# A helical minibinder against carbon monoxide dehydrogenase

This site on carbon monoxide dehydrogenase from Acidobacteriota mixes aliphatic and methionine side chains with positively charged arginines and lysines. A binder must cover the nonpolar surface while leaving those charges in water or giving them polar partners.

Target sequence, possibly a single domain of the enzyme: MKIKGQQTLTTPREQVWEALLDPGVLARALPGCQALDPVGENHYKIRMKLALAAVQGLFEGKILLQDVQPPNNYKLHIEGAGKVGFVNGEGHFHLEKLSDVETVVHYEGDVRIGGMIASVGQRLMDMTSKMMIRKFFVSLKEILSEQ

Starting minibinder, 93 residues: SEERRRRIREELLEILELAQEVLRGGREELEELLERFREFAEENPDAALQAVVVYLVIMFVLDVVENDLDGDEEYVRDIEETIEAVKEFIRRQ

Computed backbone of the complex, before any changes:
């Protein structure tokens, strides 16, 4: 499944960059996530909120940031794997400076699913991906407005 | 066993009905929804696929509640249709 879009933020590029790399910010932006626990450099395990912890045992989630080129670009890899299959998400963020106070975040990505989880159908996966992208940018905008 | 599979289907269908109630404005039931799902997943580790599928439904419902999206009629209808599809998936398990 392919994803492409952009969001214009009324925030200087350097501030947007710092927020996009902050695991605390990323954790706030991920649905159901309590925290990102480090397991290596730019490599995190997703820890779910207590009410949702039961699912975490069924499907282990991880995030890896790659090819980090401050303050312009990075790649994001999200992985979920367990007994029922796997989900791999790959994303590329590119930050364009429009002015000293405006930034465009260009994003594109690809999501692949396999194993038994693939039987849930493309509609469910498409809706999930769209929800996660929307929540991410809503949360990011809110976090940046607090700075 | 067939009896165990029937109980799993029935509990998950009830959880999905509760998710619909929360989606339709029954926000008081949200804590019950989350607790019933948590208990289901802990008690039935062999129903992992069904648990993940229902978890995704719960995440959609949480999205509506947490972001006050009740007024996005198209989104709410898409979630309702998805819940019905998931019910059919669960019935076939």
């Amino acid at each position: 499944m392919k994803i492409k879009g952009q969001q214009t933020l009324t925030t200087p590029r350097e501030q947007v960059w710092e927020a996009l790399l902050d695991p605390g910010v990323l954790a706030r932006a991920l649905p159901g996530c309590q925290a990102l626990d480090p397991v290596g450099e730019n490599h995190y395990k997703i820890r779910m909120k207590l009410a949702l912890a039961a699912v975490q045992g069924l499907f282990e989630g991880k995030i890896l940031l790659q090819d980090v080129q401050p303050p312009n670009n990075y790649k994001l890899h999200i992985e979920g794997a367990g007994k029922v299959g796997f989900v791999n998400g790959e994303g590329h963020f590119h930050l364009e400076k429009l002015s000293d106070v405006e930034t465009v975040v260009h994003y594109e990505g690809d999501v692949r699913i396999g194993g038994m989880i693939a039987s849930v159908g493309q509609r469910l996966m498409d809706m999930t991906s769209k929800m996660m992208i929307r929540k991410f940018f809503v949360s990011l905008k809110e976090i940046l407005s607090e700075q | 066993s067939e009896e165990r599979r029937r109980r799993i289907r029935e509990e998950l269908l009830e959880i999905l009905e509760l998710a619909q109630e929360v989606l339709r404005g029954g926000r008081e039931e949200l804590e019950e929804l989350l607790e019933r799902f948590r208990e289901f997943a802990e008690e039935n580790p062999d129903a992992a696929l069904q648990a993940v599928v229902v978890y995704l439904v719960i995440m959609f419902v949480l999205d509506v509640v947490e972001n006050d999206l009740d007024g996005d009629e198209e989104y709410v209808r898409d979630i309702e249709e998805t819940i019905e599809a998931v019910k059919e998936f669960i019935r076939r398990q």

All structures and binding outcomes described here are computed, not measured.

At the start, the binder's third helix lays Leu49, Val52, Val53, Tyr55, Leu56 and Phe60 against nonpolar target residues, with the second and fourth helices on its flanks. Acidic binder residues pair with target Arg123, Arg134 and Lys135. Each trial makes substitutions in the template, the best binder so far, and is judged against it.

## The methionine patch and its basic rim

Trial 1 combines Met59Glu in the third helix with Asp78Ser in the fourth. Met59 rests against target Pro31, and Asp78 against target Met127. The variant is a better predicted binder and becomes the template. Glu59 lies along target Met131 and forms a salt bridge with Lys135, while Ser78 keeps the old contact. Glutamate plausibly suits this boundary between nonpolar and charged surface, though neither substitution is tested alone.

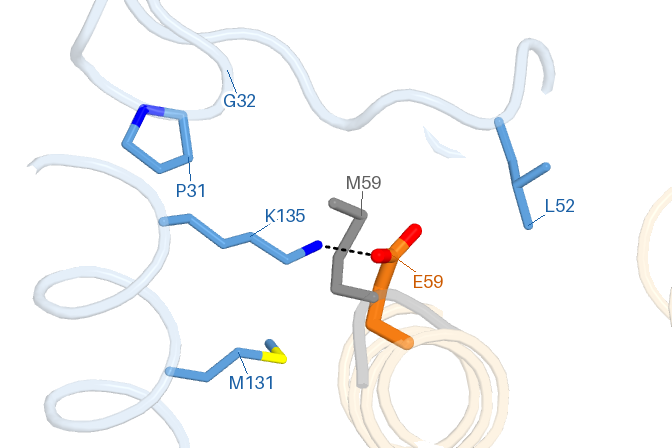
Met59Glu, with the old side chain in gray, the new in orange, and target residues including Pro31, Met131 and Lys135 in blue. These views use one predicted model apiece and draw its polar contacts as dashes; a bond that most other predictions lack is treated as absent in the text.

Trial 2 places Asp63Trp and Asn67Trp in the third helix. Asp63 touches target Met131 and pairs with Arg134, which binder Asn67 only grazes. The result is a predicted loss. Trp63 meets target Lys135, and Trp67 reaches target Arg28 and Glu142, but binder Phe37 leaves target Val55. The rings may be a poor exchange for a compact carboxylate beside basic residues.

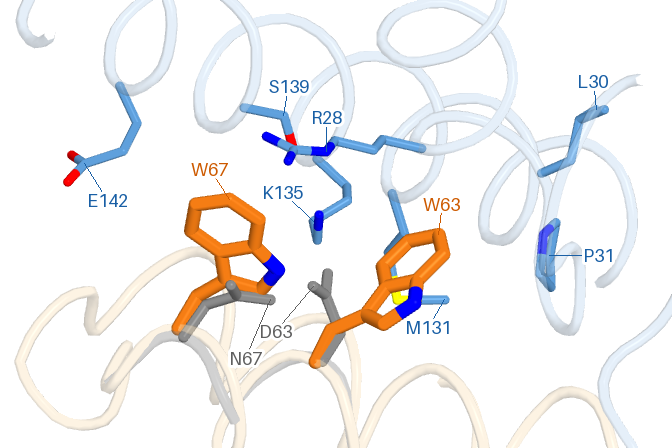
Asp63Trp and Asn67Trp near target Arg28, Lys135 and Glu142, with the old binder laid onto the new pose.

Trial 3 makes Tyr75Gln and Phe89Trp in the fourth helix, where the old rings touch target Met127 and Val120, respectively. The prediction is essentially unchanged, and the template stays. Trp89 keeps target Val120 and adds a hydrogen bond to Ser119, whereas Gln75 has no lasting partner. The effects may cancel, or both may be small.

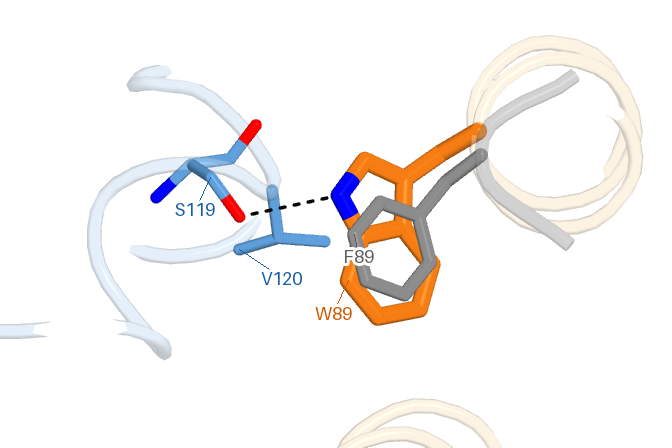
Phe89Trp beside target Ser119 and Val120.

In trial 4, Asp63Tyr replaces the partner of target Met131 and Arg134, and Ser78Asn alters a contact with target Met127. The calculation strongly disfavors the pair. Asn78 keeps its neighbor, but Tyr63 turns to target Leu30 and Pro31 and hydrogen bonds to the backbone of Ala29. The whole binder shifts, parting its Leu49 from target Ile117. Together with trial 2, this suggests that position 63 is ill suited to an aromatic ring.

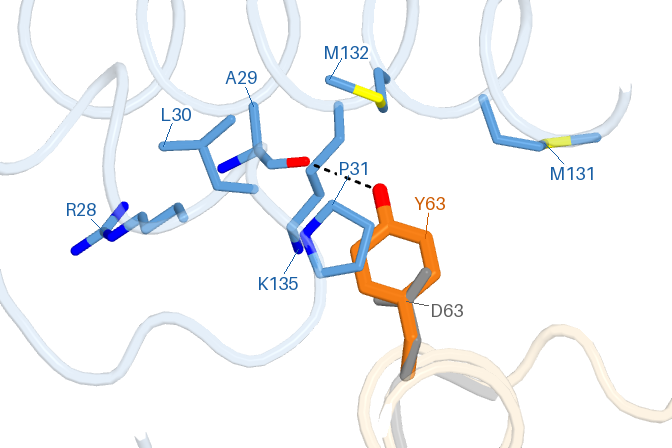
Asp63Tyr near target Ala29, Leu30 and Pro31, with the old binder superposed on the new pose.

Trial 5 pairs Glu42Leu, at a second-helix contact with target Ala54, with Tyr75Trp, over target Met127. The variant comes out about level and is not kept. Trp75 spreads across target Met127, Lys130 and Met131, while Leu42 only brushes its old neighbor. Broader coverage here brings no evident net benefit.

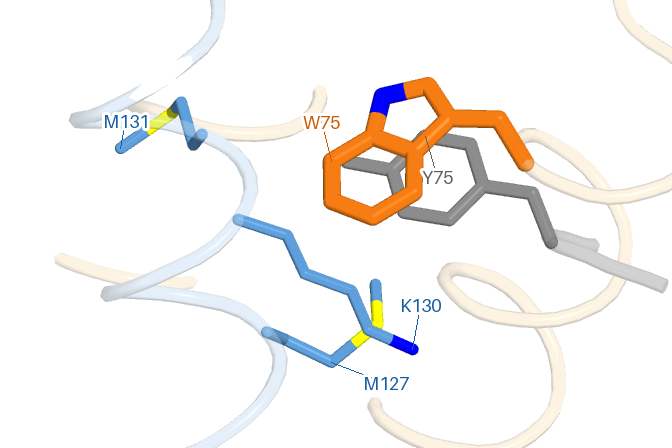
Tyr75Trp with target Met127, Lys130 and Met131.

## The nonpolar center and target Arg123

Trial 6 shortens side chains through Val52Ala and Glu81Asp. Val52 sits against target Leu50, and Glu81 forms a salt bridge with target Arg123. This design comes out behind in the prediction. Ala52 makes only glancing contact with target Leu58 and Ile117, Asp81 has no stable partner, and binder Tyr55 loses target Leu50. Looser central packing and the shorter reach of aspartate could both contribute.

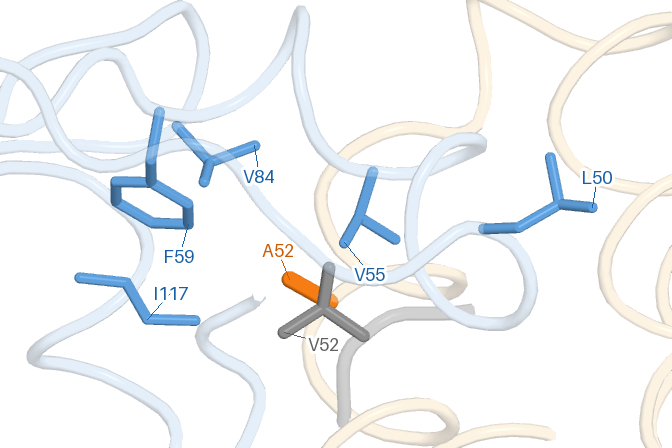
Val52Ala among target Leu50, Val55, Val84 and Ile117.

Trial 7 enlarges third-helix residues with Ala51Phe and Phe60Trp. Ala51 skims target Val55, while Phe60 nestles among target Leu124, Met127, Thr128 and Met131. The variant is a poorer predicted binder. Trp60 keeps the same neighbors and Phe51 finds no consistent partner, while second-helix contacts and the bridge from binder Glu81 to target Arg123 are lost. The added bulk may disturb how the helices sit.

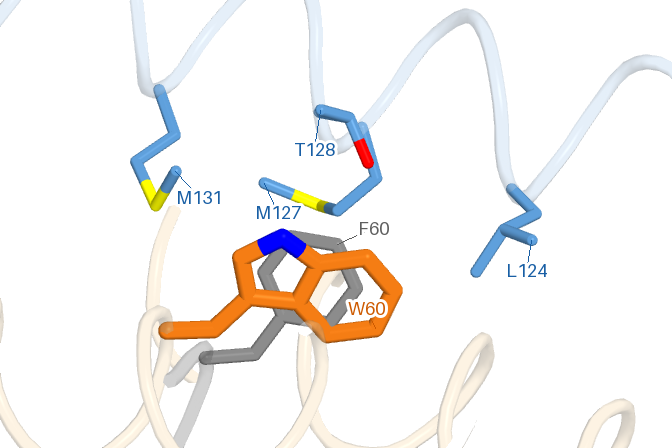
Phe60Trp among target Leu124, Met127, Thr128 and Met131.

Trial 8 introduces Ala85Asp and Phe89Trp in the fourth helix. Ala85 has no persistent target contact, and Phe89 leans on target Val120. A predicted gain makes this the template. Asp85 joins binder Glu81 in pairing with target Arg123, and Trp89 again hydrogen bonds to target Ser119. Since Trp89 brings no net gain in trial 3, reaching the arginine from position 85 is the likelier explanation.

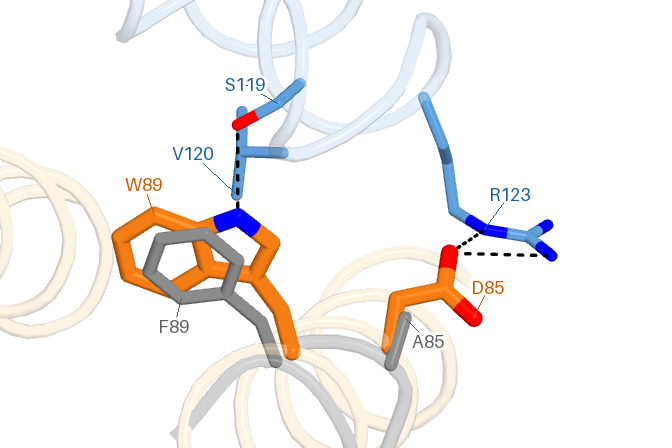
Phe89Trp and Ala85Asp with target Ser119, Val120 and Arg123.

Trial 9 makes Phe60Met, amid target Leu124, Met127, Thr128 and Met131, along with Leu62Lys, at a third-helix position clear of the target. The calculation favors the variant, and both substitutions carry forward. Met60 retains those neighbors except Leu124, Lys62 stays off the interface, and binder Leu69 now meets target Arg134. A flexible methionine may fit this patch more easily than a rigid ring, although an indirect effect of Lys62 is also possible.

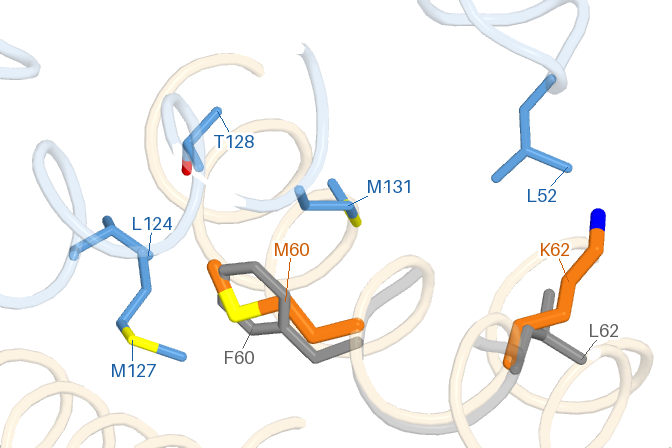
Phe60Met and Leu62Lys, with target residues including Met127, Thr128 and Met131.

Trial 10 combines Arg38Gln, at a second-helix position without a regular partner, and Asp85Tyr, at the salt bridge to target Arg123. Predicted binding is about the same, so the template stands. Gln38 grazes target Leu52. Tyr85 lies against target Arg123 and Val120 and hydrogen bonds to the latter's backbone, while binder Trp89 loses its hydrogen bond. These new contacts may stand in for the charge pair.

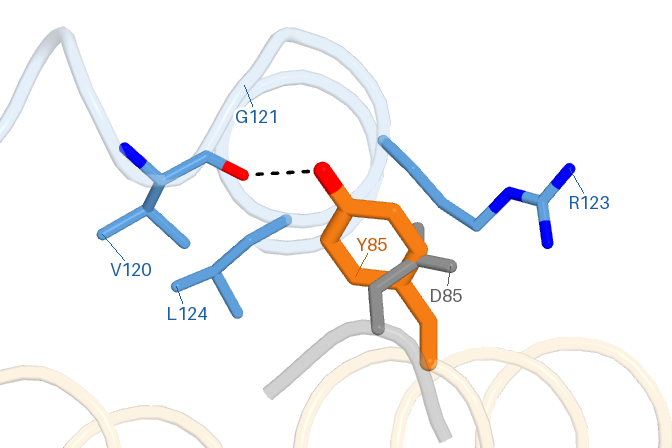
Asp85Tyr beside target Val120, Arg123 and Leu124.

## The flanks of the interface

Trial 11 tests Phe37Tyr and Glu59Val. Phe37 touches target Leu52, and Glu59 engages target Met131 and Lys135. The calculation shows no preference, and neither is adopted. Tyr37 and Val59 preserve the nonpolar contacts, and binder Asp63 takes over the salt bridge to target Lys135, which may explain why the glutamate can be spared.

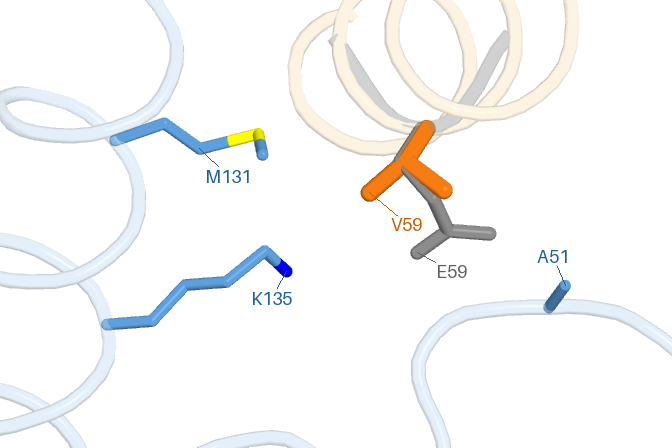
Glu59Val with target Ala51, Met131 and Lys135.

Trial 12 restores starting residues through Ser78Asp and Trp89Phe. Ser78 contacts target Met127, and Trp89 contacts target Ser119 and Val120. The prediction hardly moves, leaving the template in place. Packing persists at both positions without the hydrogen bond to target Ser119. This hints that positions 59 and 85 matter more to the earlier gains.

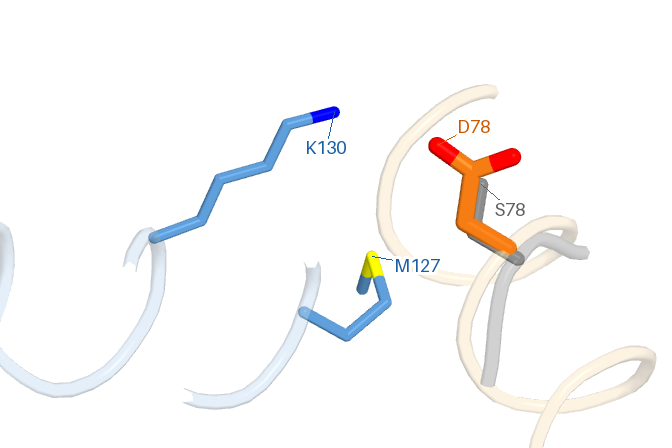
Ser78Asp near target Met127 and Lys130.

In trial 13, Ala48Pro changes a faint third-helix contact with target Val84, and Thr82Leu a fourth-helix contact with target Leu124. The variant roughly ties with the template and is set aside. Pro48 meets target Lys83 and Val84, and Leu82 spans target Arg123, Leu124 and Met127. Binder Leu69, Tyr75 and Glu81 each lose packing, so contact seems mainly to be redistributed.

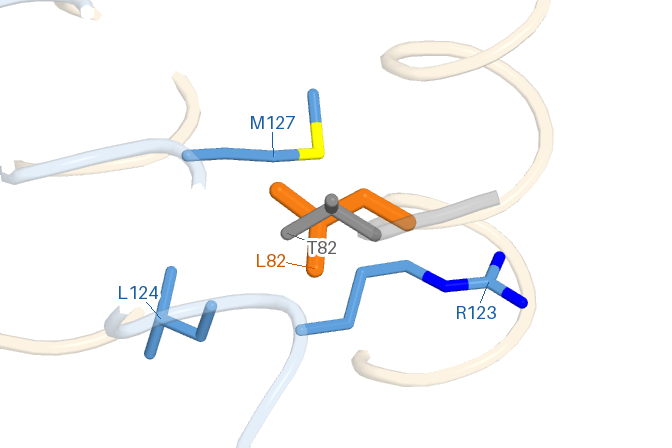
Thr82Leu with target Arg123, Leu124 and Met127.

Trial 14 makes Arg38Lys, at a position free of lasting contact, and Glu81Asn, at a salt bridge to target Arg123. There is no clear predicted change, and the template is retained. Lys38 remains unengaged, while Asn81 holds the arginine through packing and a hydrogen bond involving backbone. Charge at position 81 appears dispensable, at least with binder Asp85 present.

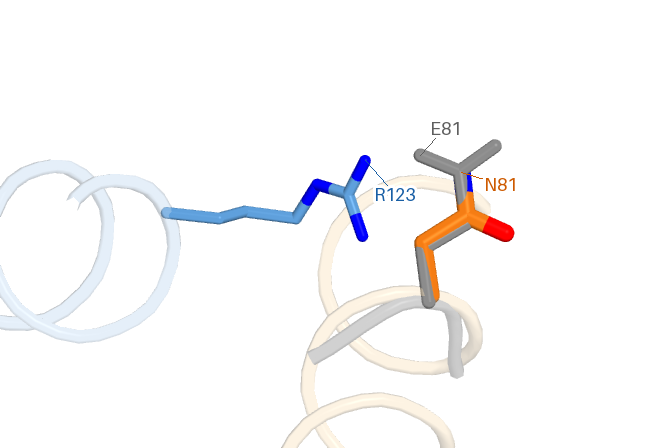
Glu81Asn beside target Arg123.

Trial 15 brings Glu42Gln and Ile79Phe to positions that lightly brush target Ala54 and Met127, respectively. The outcome is neutral in the calculation, and neither carries forward. Both contacts become firmer, but binder Ser78 leaves target Met127 and binder Glu59 loses its salt bridge, perhaps offsetting any benefit.

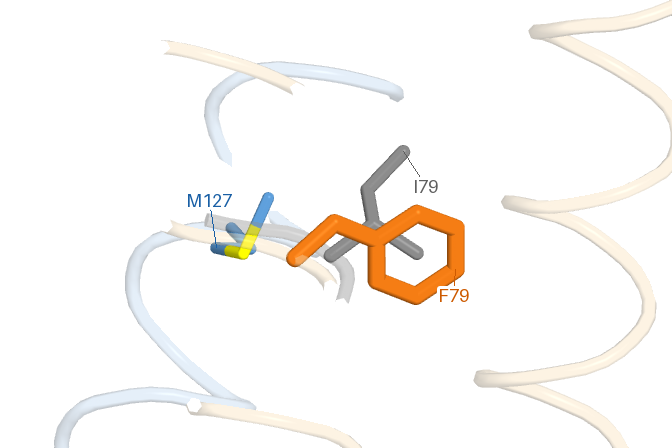
Ile79Phe beside target Met127.

Trial 16 combines Tyr75Ile, over target Met127, with Asp85Asn, at the charge pair with target Arg123. The design comes out about even, so the template holds. Ile75 makes only marginal contact, while Asn85 still lies against the arginine. As in trial 10, reaching that residue from position 85 may matter more than carrying a charge.

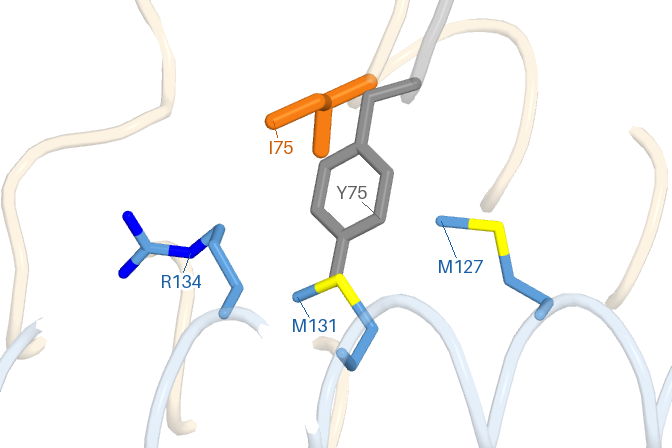
Tyr75Ile near target Met127, Met131 and Arg134.

Trial 17 tests Ala41Gly and Ser78Glu. Ala41 skims target Leu52 and Ala54, and Ser78 touches target Met127. Predicted binding stays much the same, as does the choice of template. Gly41 remains peripheral, Glu78 adds a salt bridge to target Lys130, and binder Tyr55 loses its hydrogen bond to the backbone of target Ala51. The new charge pair may be worth little, or be offset by that loss.

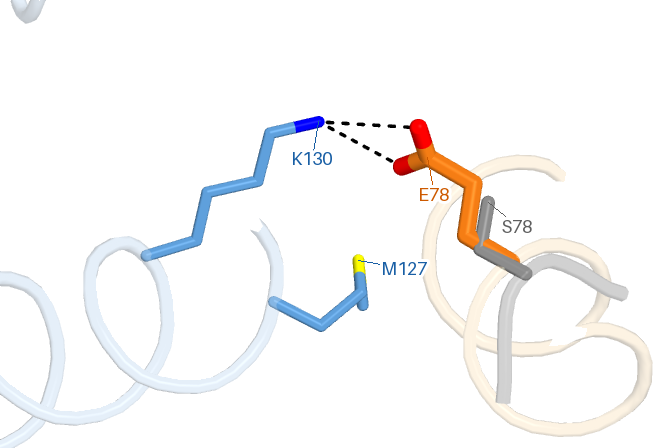
Ser78Glu with target Met127 and Lys130.

Trial 18 joins Ala48Ile, at the light contact with target Val84, to Leu69Glu, in a binder loop resting on target Arg134. The variant comes out ahead in the prediction and becomes the template. Ile48 merely grazes target Leu58, Lys83 and Val84, and Glu69 has no fixed partner, so their own contacts do not explain the gain. Elsewhere, binder Val53 replaces Leu56 against target Leu124, binder Asn67 reaches target Val138, and binder Glu59 adds a backbone hydrogen bond with target Lys135. A subtle reseating may be responsible.

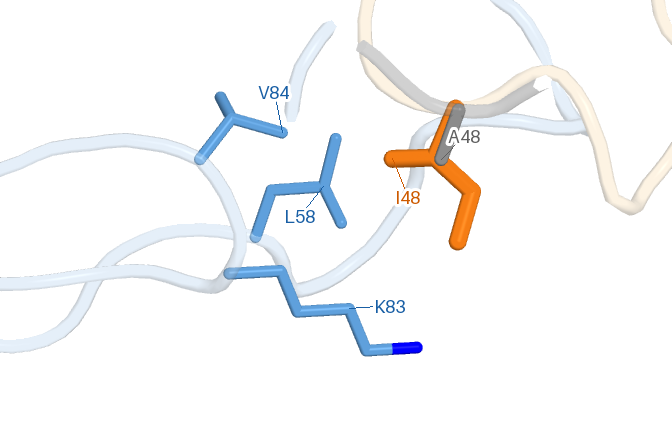
Ala48Ile near target Leu58, Lys83 and Val84.

## The interface as a whole

The design from trial 18 is the best overall and a far better predicted binder than the start. It carries Ala48Ile, Met59Glu, Phe60Met, Leu62Lys, Leu69Glu, Asp78Ser, Ala85Asp and Phe89Trp.

Final sequence: SEERRRRIREELLEILELAQEVLRGGREELEELLERFREFAEENPDAILQAVVVYLVIEMVKDVVENDEDGDEEYVRSIEETIEDVKEWIRRQ

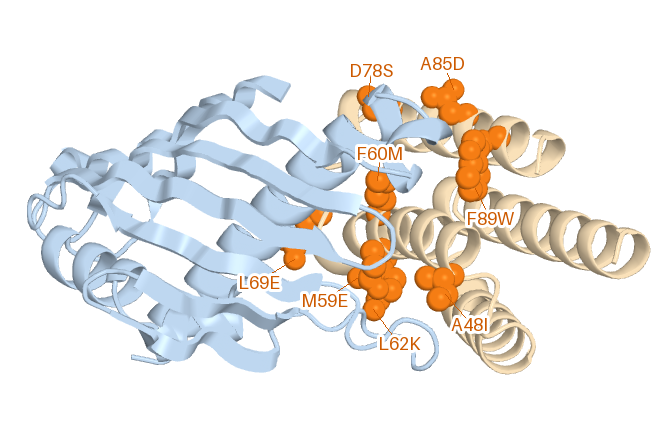
The final complex, with the target in pale blue, the binder in pale orange, and side chains that differ from the start as orange spheres.

The predictions favor a closely fitted nonpolar center. Binder Phe37, Leu49, Val52 and Tyr55 cover the target loops around Leu50, Leu52 and Val84, while binder Val53, Leu56 and a flexible Met60 follow the target's helical surface from Val120 to Met131. At the rim, they favor acidic residues at binder positions 59 and 63 facing target Lys135 and Arg134, with Asp63 apparently the harder to replace. Positions 81 and 85 do well with side chains that reach target Arg123, though both need not be charged, and positions 38, 42, 75 and 78 tolerate variety.

The changes to avoid, each inferred from paired substitutions, are aromatic rings at 63, added bulk at 51 and 60 together, and shortening at 52 and 81 together. Extra peripheral contacts often leave predicted binding unchanged, so the calculations favor preserving the central fit and the pairing with the basic rim first.